A binder that lies across a β-sheet has to cover exposed hydrophobic side chains while finding partners for the polar and charged groups between them. This site on an S-protein homolog from Rosoideae posed that problem, mixing phenylalanines and leucines with asparagine, aspartate and arginine.

Target sequence: MNTLATFSLFLLLTLYLVGSSTADYKANIFNNLPGNANLTVHCKSAGSDLGTQTITYLHDFTWTINNILKCDMSWGNVKGNFDIFDPKRDASRCAYGNTCFWRVKEDGLYLFIQEHKRLELQFKWPGKIFA

Starting nanobody (VHH): QLQLQESGPGLVKPSETLSLTCTVSGGSFSSGGYYWGWIRQPPGKGLEWIGHIFASAFYEYNPSLENRVTISVDTSKNQFSLKLSSVTAADTAVYYCARRRGVYELGSHRGQGTLVTVSS

Modelled complex:
């Protein structure tokens, strides 16, 4: 067995893992709520507080992140907390420009899935019932 | 250097179709993570998003305009266009085309804007 070849494979694996952990992504949140509603979004990444944004009707905001992004969202009497970016879940499905395109709608949060070329519902609002 | 330029008539009669073209140079639609689209500013008012394309094929329109608006792409000419049908005086505005990371992020990559007046 070639010791040099084994060492090279191990080095390639470590470089791959390091490269993946340093990739920057963008999370774009677009307010697609009805009735000109404002969306309040308060996000944290790896324990760091990223502040609060008020995203008005048909406006958006974009975070640049490389770790888990957790956001509290509210509009009217509706509230929820969501994992907006998770590197394990989202790195491959947000590959288009390293950007996760989110649409916040009345029935929940949709993500653009590049492989399917469509928006797909990811999270429903907690406690809302749609008949 | 990426450049965008609007072209089209500056005067449109009521009930007719407003038609504008955005010519892109120094870049292509294959760049990821961007919106390519149209925003307008009516006199004395704020910016209003009209519509955009992203991911090369996904179109979204402002719900207030969606039954009158069409955005199309001509990749061979590196252009995208806007058609807004059945215009009224309320459609008088400065129209901008832009490449943006965000829908209303008027950033470094937009045209100079073109005033379109709807008047009989």
């Amino acid at each position: 067995m070639n010791t040099l070849a084994t060492f090279s494979l191990f080095l390639l694996l470590t470089l791959y893992l390091v490269g993946s952990s340093t990739a920057d992504y963008k999370a774009n949140i677009f307010n697609n709520l009805p009735g000109n509603a404002n969306l309040t979004v308060h996000c944290k990444s790896a324990g760091s507080d990223l502040g609060t944004q008020t995203i008005t009707y048909l406006h958006d905001f974009t975070w640049t992140i490389n770790n888990i992004l957790k956001c509290d969202m509210s509009w009217g009497n509706v509230k929820g907390n969501f994992d907006i970016f998770d590197p394990k879940r989202d790195a491959s499905r947000c590959a288009y420009g390293n950007t996760c395109f989110w649409r916040v709608k009345e029935d929940g949060l949709y993500l653009f899935i590049q492989e399917h070329k469509r928006l797909e519902l990811q999270f429903k609002w907690p406690g809302k019932i749609f008949a | 250097q990426l450049q965008l330029q609007e072209s089209g008539p500056g005067l449109v009669k009521p009930s007719e179709t407003l038609s504008l073209t955005c010519t892109v140079s120094g870049g292509s639609f294959s760049s990821g993570g961007y919106y390519w689209g149209w925003i307008r500013q009516p006199p004395g008012k704020g910016l209003e998003w009209i519509g955009h394309i992203f991911a090369s094929a996904f179109y979204e329109y402002n719900p207030s305009l969606e039954n009158r608006v069409t955005i199309s792409v001509d990749t061979s000419k590196n252009q995208f266009s806007l058609k807004l049908s059945s215009v009224t005086a309320a459609d008088t505005a400065v129209y901008y085309c832009a490449r943006r990371r965000g829908v209303y992020e008027l950033g470094s990559h937009r045209g100079q804007g073109t005033l379109v007046t709807v008047s009989s």

Residues are numbered sequentially along each chain, not by an antibody scheme. All structures and effects on binding were predicted by computation, and none was measured.

At the start, binder Tyr35 in CDR1 hydrogen-bonded to target Asn28 and Arg103. In CDR2, binder Phe54 and Phe58 together covered target Phe101, Phe112 and Leu119, while binder Glu60 formed a salt bridge with target Arg103. CDR3 reached target Asp60, and the framework rested against target Phe30 and Leu58. Each design was made from the best one so far, called the parent.

## Design 1: Glycines and a valine

For the G32L+G102L+V103G variant, predicted affinity fell far below the parent's. Both binder glycines had only grazed the target, whereas Val103 had lain against target Phe30 and bonded through its backbone to target Asp60. The variant had no reliable placement, so its contacts could not explain the loss.

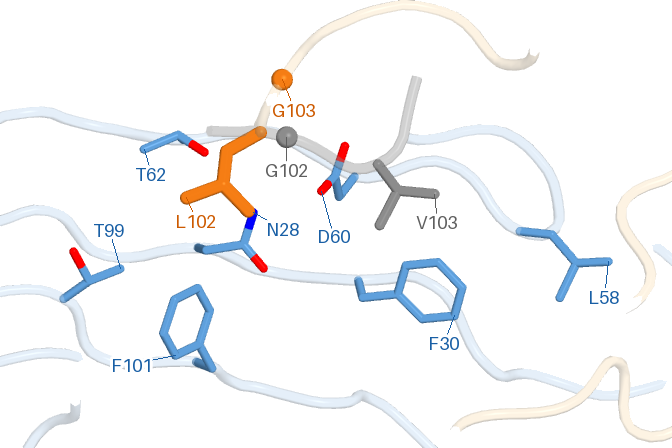
G102L+V103G near target Asn28, Phe30, Asp60 and Phe101, with old side chains gray, new ones orange and target residues blue. Each close-up shows one of several predicted models, with close polar atoms joined by dashes; the text counts only contacts that most of the models share.

## Design 2: A swap in each CDR

With S31T+F58D+Y104F, the binder was predicted to hold the target far more loosely, and its position became uncertain. Binder Ser31 had made a backbone hydrogen bond with target Tyr96, and binder Tyr104 had touched target Leu58 and His59. Putting a carboxylate where binder Phe58 had covered target Phe112 and Leu119 was plausibly costly, though that swap was not isolated.

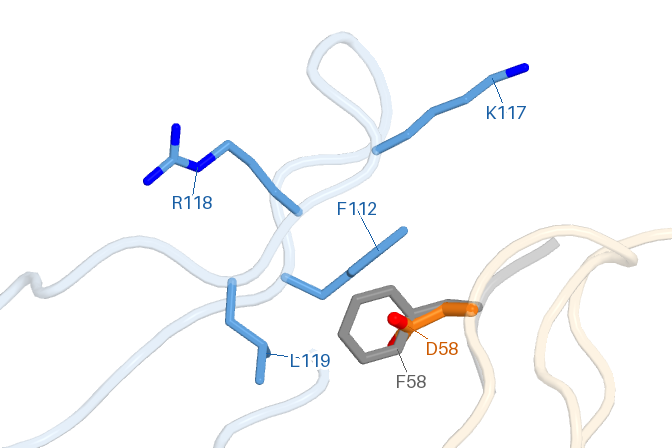
F58D laid onto the parent's pose, near target Phe112, Lys117 and Leu119.

## Design 3: CDR2 with CDR3

F54Y+G102L+V103G amounted to a predicted improvement and became the parent. The binder shifted: Tyr54 lay against target Tyr96 and Phe101, where Phe54 had touched target Phe101, Arg103 and Phe112. Binder Leu102 added cover on target Phe101, and binder Gly103 kept the backbone bond to target Asp60. Binder Tyr35 gained a hydrogen bond to that aspartate, and binder Phe58 reached target Phe101 and Arg103, although binder Ser31 lost its bond.

The same CDR3 swaps had appeared in design 1, so their fate apparently depended on the accompanying change.

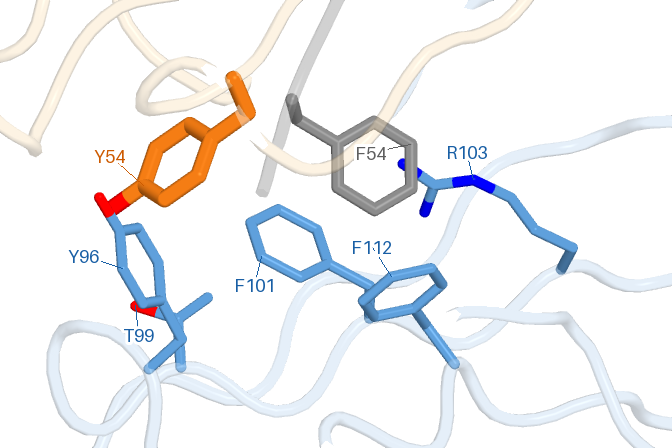
F54Y among target Tyr96, Phe101, Arg103 and Phe112.

## Design 4: Tyrosines and an arginine

In this binder, Y35M+Y54R+R100L sharply reduced predicted binding, leaving no dependable model of the complex. The swaps removed binder Tyr35's hydrogen bonds to target Asn28, Asp60 and Arg103, the ring of binder Tyr54, and a salt bridge from binder Arg100 to target Asp60. Any of these losses could have mattered.

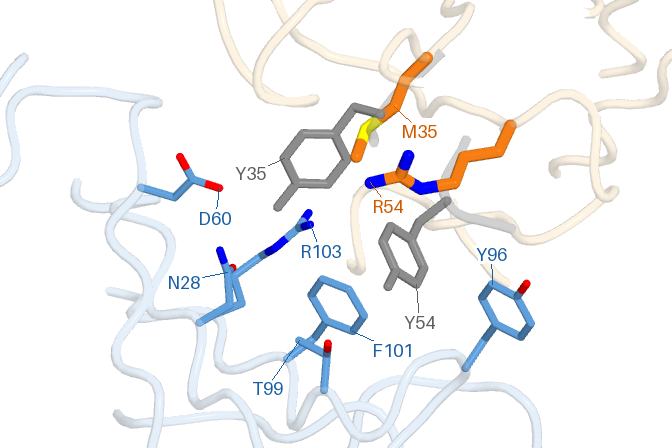
Y35M+Y54R near target Asn28, Asp60, Tyr96, Phe101 and Arg103.

## Design 5: Tyrosines and an alanine

For Y35I+Y54H+A57V, computed affinity dropped steeply, and the binder again could not be placed with confidence. Isoleucine lacked binder Tyr35's hydroxyl, and histidine offered target Tyr96 and Phe101 a smaller, more polar ring. These seemed likelier causes than replacing binder Ala57, which had merely brushed target Phe112.

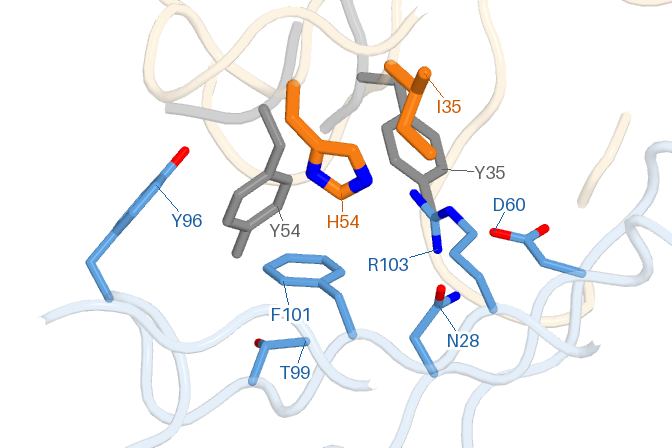
Y54H+Y35I near target Asn28, Asp60, Tyr96, Phe101 and Arg103.

## Design 6: A leucine isomer

With L106I, the binder was expected to bind much like the parent, which was retained. Neither isomer made lasting contact with the target. Binder Tyr54 lost its packing against target Tyr96, without evident cost.

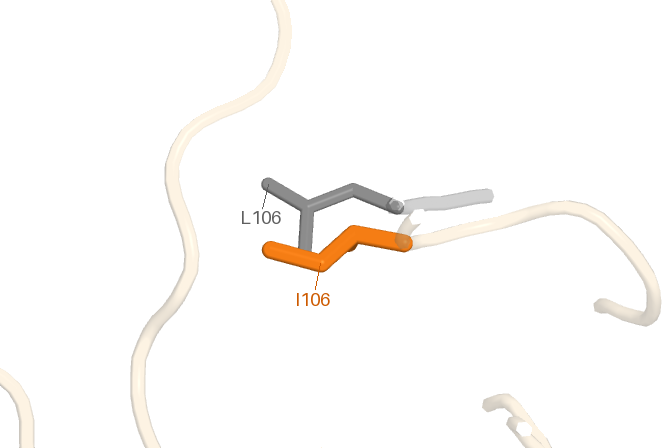
L106I, with no target residue near enough to draw.

## Design 7: The CDR3 tyrosine

Y104G was a predicted improvement and was carried forward. Binder Tyr104 had only skimmed target Asp60 in this parent, and glycine did the same, so the contacts did not explain the gain. Glycine's backbone freedom may have helped the loop settle.

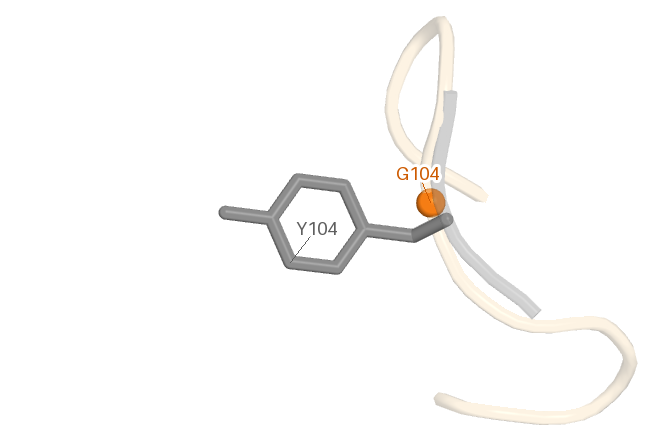
Y104G, with no target residue within drawing range.

## Design 8: Around the edge

Here F29I+G32F+Y59P reduced modelled binding and was dropped. None of these binder positions had steadily touched the target, and only the new Phe32 did so, against target Tyr96 and Gly97. Binder Tyr35 lost contact with target Phe101. Isoleucine or proline may have disturbed the binder's own loop structure, outweighing the added contact.

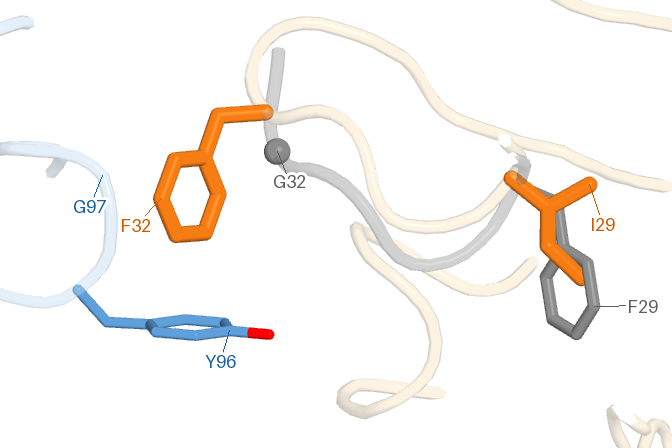
G32F+F29I with target Tyr96 and Gly97.

## Design 9: A larger ring at 35

For the Y35W variant, predicted affinity fell far below the parent's. Tryptophan still touched target Phe101 and hydrogen-bonded to target Asp60, but the bonds to target Asn28 and Arg103 disappeared. A tyrosine hydroxyl can both donate and accept hydrogen bonds, whereas the indole NH only donates, which probably left the bulkier ring unable to link these partners.

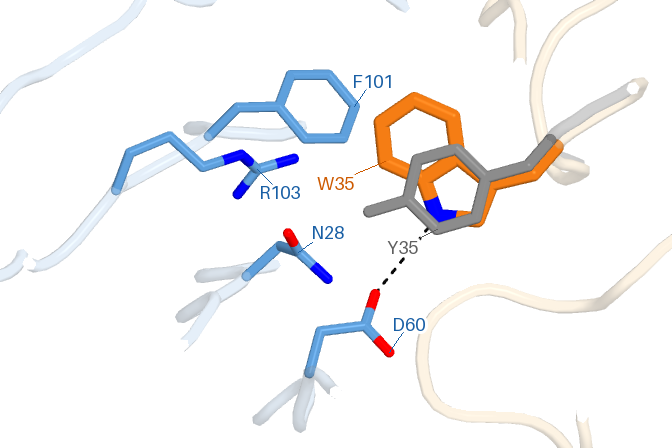
Y35W among target Asn28, Asp60, Phe101 and Arg103.

## Design 10: A shorter side chain at 35

With Y35T, the binder was predicted to bind far more loosely. Threonine had a hydroxyl but kept none of tyrosine's contacts, presumably because it was too short. Together with the tryptophan result, this suggested that the position needed both the hydroxyl and the ring's reach.

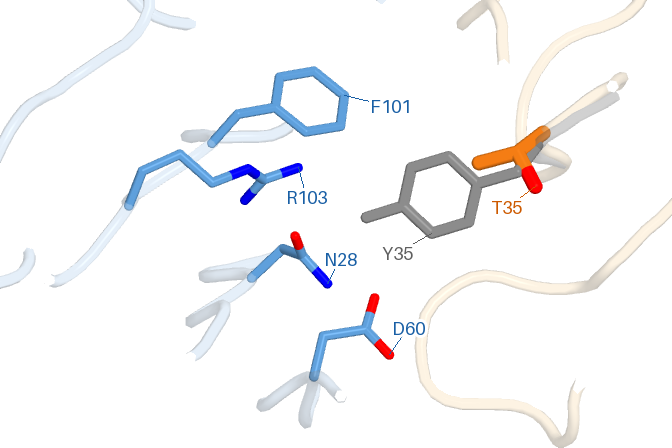
Y35T with target Asn28, Asp60, Phe101 and Arg103.

## Design 11: Positions 35, 54 and 100

Y35P+Y54F+R100H was a large predicted setback, with no trustworthy binding arrangement. Proline could not reproduce binder Tyr35's hydrogen bonds, and histidine, shorter and mostly neutral, was an unlikely substitute for binder Arg100 opposite target Asp60. Phenylalanine preserved the ring that had faced target Tyr96 and Phe101.

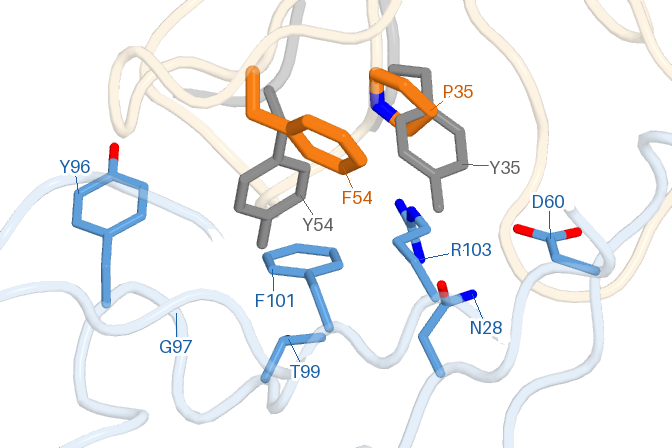
Y54F+Y35P near target Asn28, Asp60, Tyr96, Phe101 and Arg103.

## Design 12: The hydroxyl at 54

On its own, Y54F left predicted binding about unchanged, and the parent kept tyrosine. Either ring lay against target Tyr96 and Phe101, so the hydroxyl appeared dispensable here. This pointed to the other swaps as the source of design 11's loss, and cautioned against crediting design 3's gain to F54Y alone.

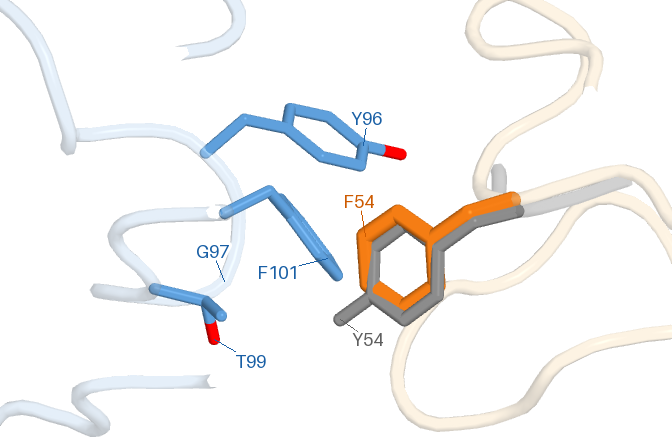
Y54F beside target Tyr96, Gly97, Thr99 and Phe101.

## Design 13: Rearranging CDR2 rings

For Y54E+A57F+F58L, computed affinity declined sharply. Binder Glu54 still touched target Phe101 but not Tyr96, and binder Phe57 lost alanine's contact with that same tyrosine. Binder Leu58 kept the hydrophobic partners of Phe58 but missed target Arg103. The salt bridge from binder Arg100 also broke. A new contact between binder His52 and target Phe30 evidently did not compensate.

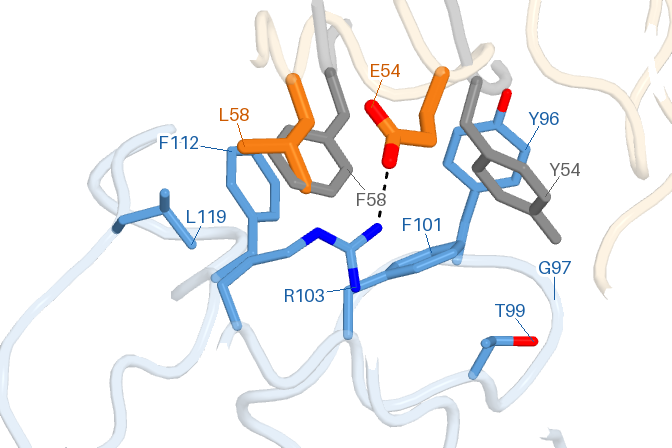
F58L+Y54E among target Tyr96, Phe101, Arg103, Phe112 and Leu119.

## Design 14: Small residues in CDR1 and CDR2

With G32L+A55G+A57E, the binder was predicted to bind more tightly, and it became the parent. Binder Leu32 reached target Tyr96, where glycine had made no stable contact, and binder Gly55 just brushed that residue. Binder Glu57 kept alanine's packing and added hydrogen bonds to target Tyr96 and Gln114. Binder Tyr54 gained a backbone bond to target Tyr96, while binder Tyr35 lost its packing against target Phe101.

Fuller engagement of target Tyr96 probably explained the gain, though no swap was tested alone.

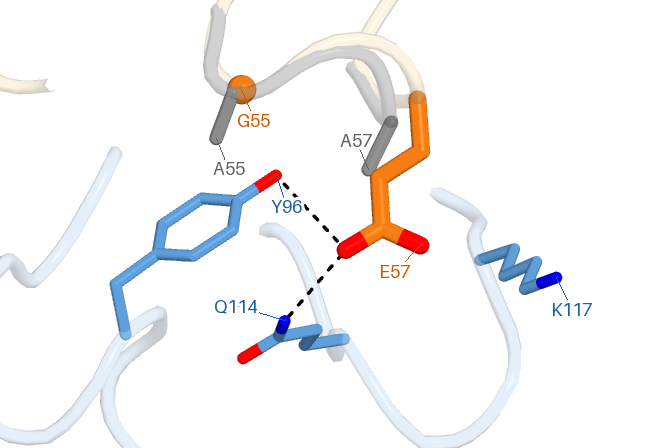
A57E+A55G with target Tyr96, Gln114 and Lys117.

## Design 15: Aliphatic side chains

Y54V+F58L+G103I proved a large predicted setback and was discarded. Binder Val54 lost target Tyr96, and binder Leu58 again lost target Arg103. Binder Ile103 touched target Lys26 and Thr62 but gave up the backbone bond to target Asp60. Binder Tyr35 lost its bond to target Arg103, and binder Glu57 left target Tyr96 for a salt bridge with target Lys117. The new contacts apparently counted for less than those they displaced.

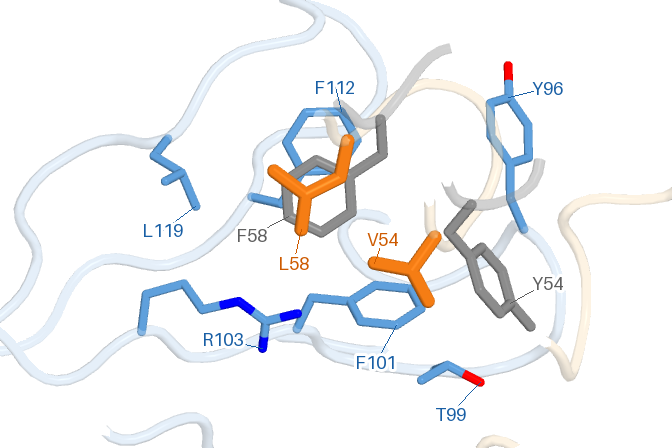
F58L+Y54V among target Tyr96, Phe101, Arg103, Phe112 and Leu119.

## What the target asked of a binder

Design 14 was the best overall, with a confidently modelled interface and predicted binding far better than at the start. It carried G32L+F54Y+A55G+A57E+G102L+V103G+Y104G.

Final sequence: QLQLQESGPGLVKPSETLSLTCTVSGGSFSSLGYYWGWIRQPPGKGLEWIGHIYGSEFYEYNPSLENRVTISVDTSKNQFSLKLSSVTAADTAVYYCARRRLGGELGSHRGQGTLVTVSS

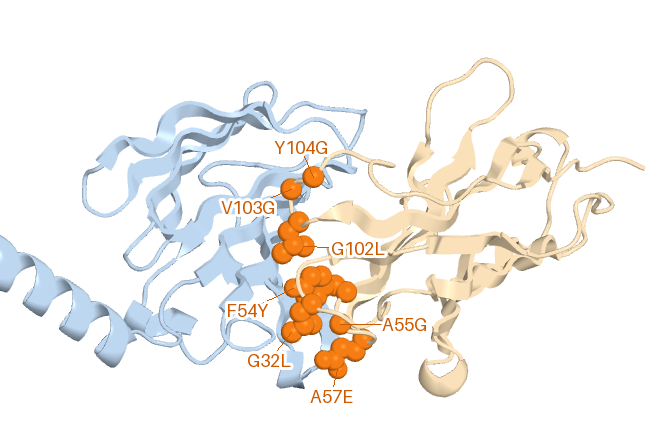
The final complex, with the target pale blue, the binder pale orange and side chains that differ from the start as orange spheres.

The predictions most clearly favored tyrosine at binder position 35, linking target Asn28, Asp60 and Arg103. The best design also paired binder Arg100 with target Asp60 and binder Glu60 with target Arg103, though neither charge was tested alone.

Around this polar center, the predictions favored hydrophobic cover: tyrosine or phenylalanine at binder position 54, phenylalanine at 58 and leucine at 102, all meeting target Phe101. Binder Leu32 and Glu57 engaged target Tyr96, while the unchanged framework residues Trp49 and Pro63 covered target Leu58. In CDR3, glycine was preferred to tyrosine at 104, and Gly103 bonded to target Asp60 through its backbone.

The predictions argued against replacing binder Tyr35, and against combinations that removed the rings at 54 and 58 or the charge at 100, even when fresh contacts formed elsewhere.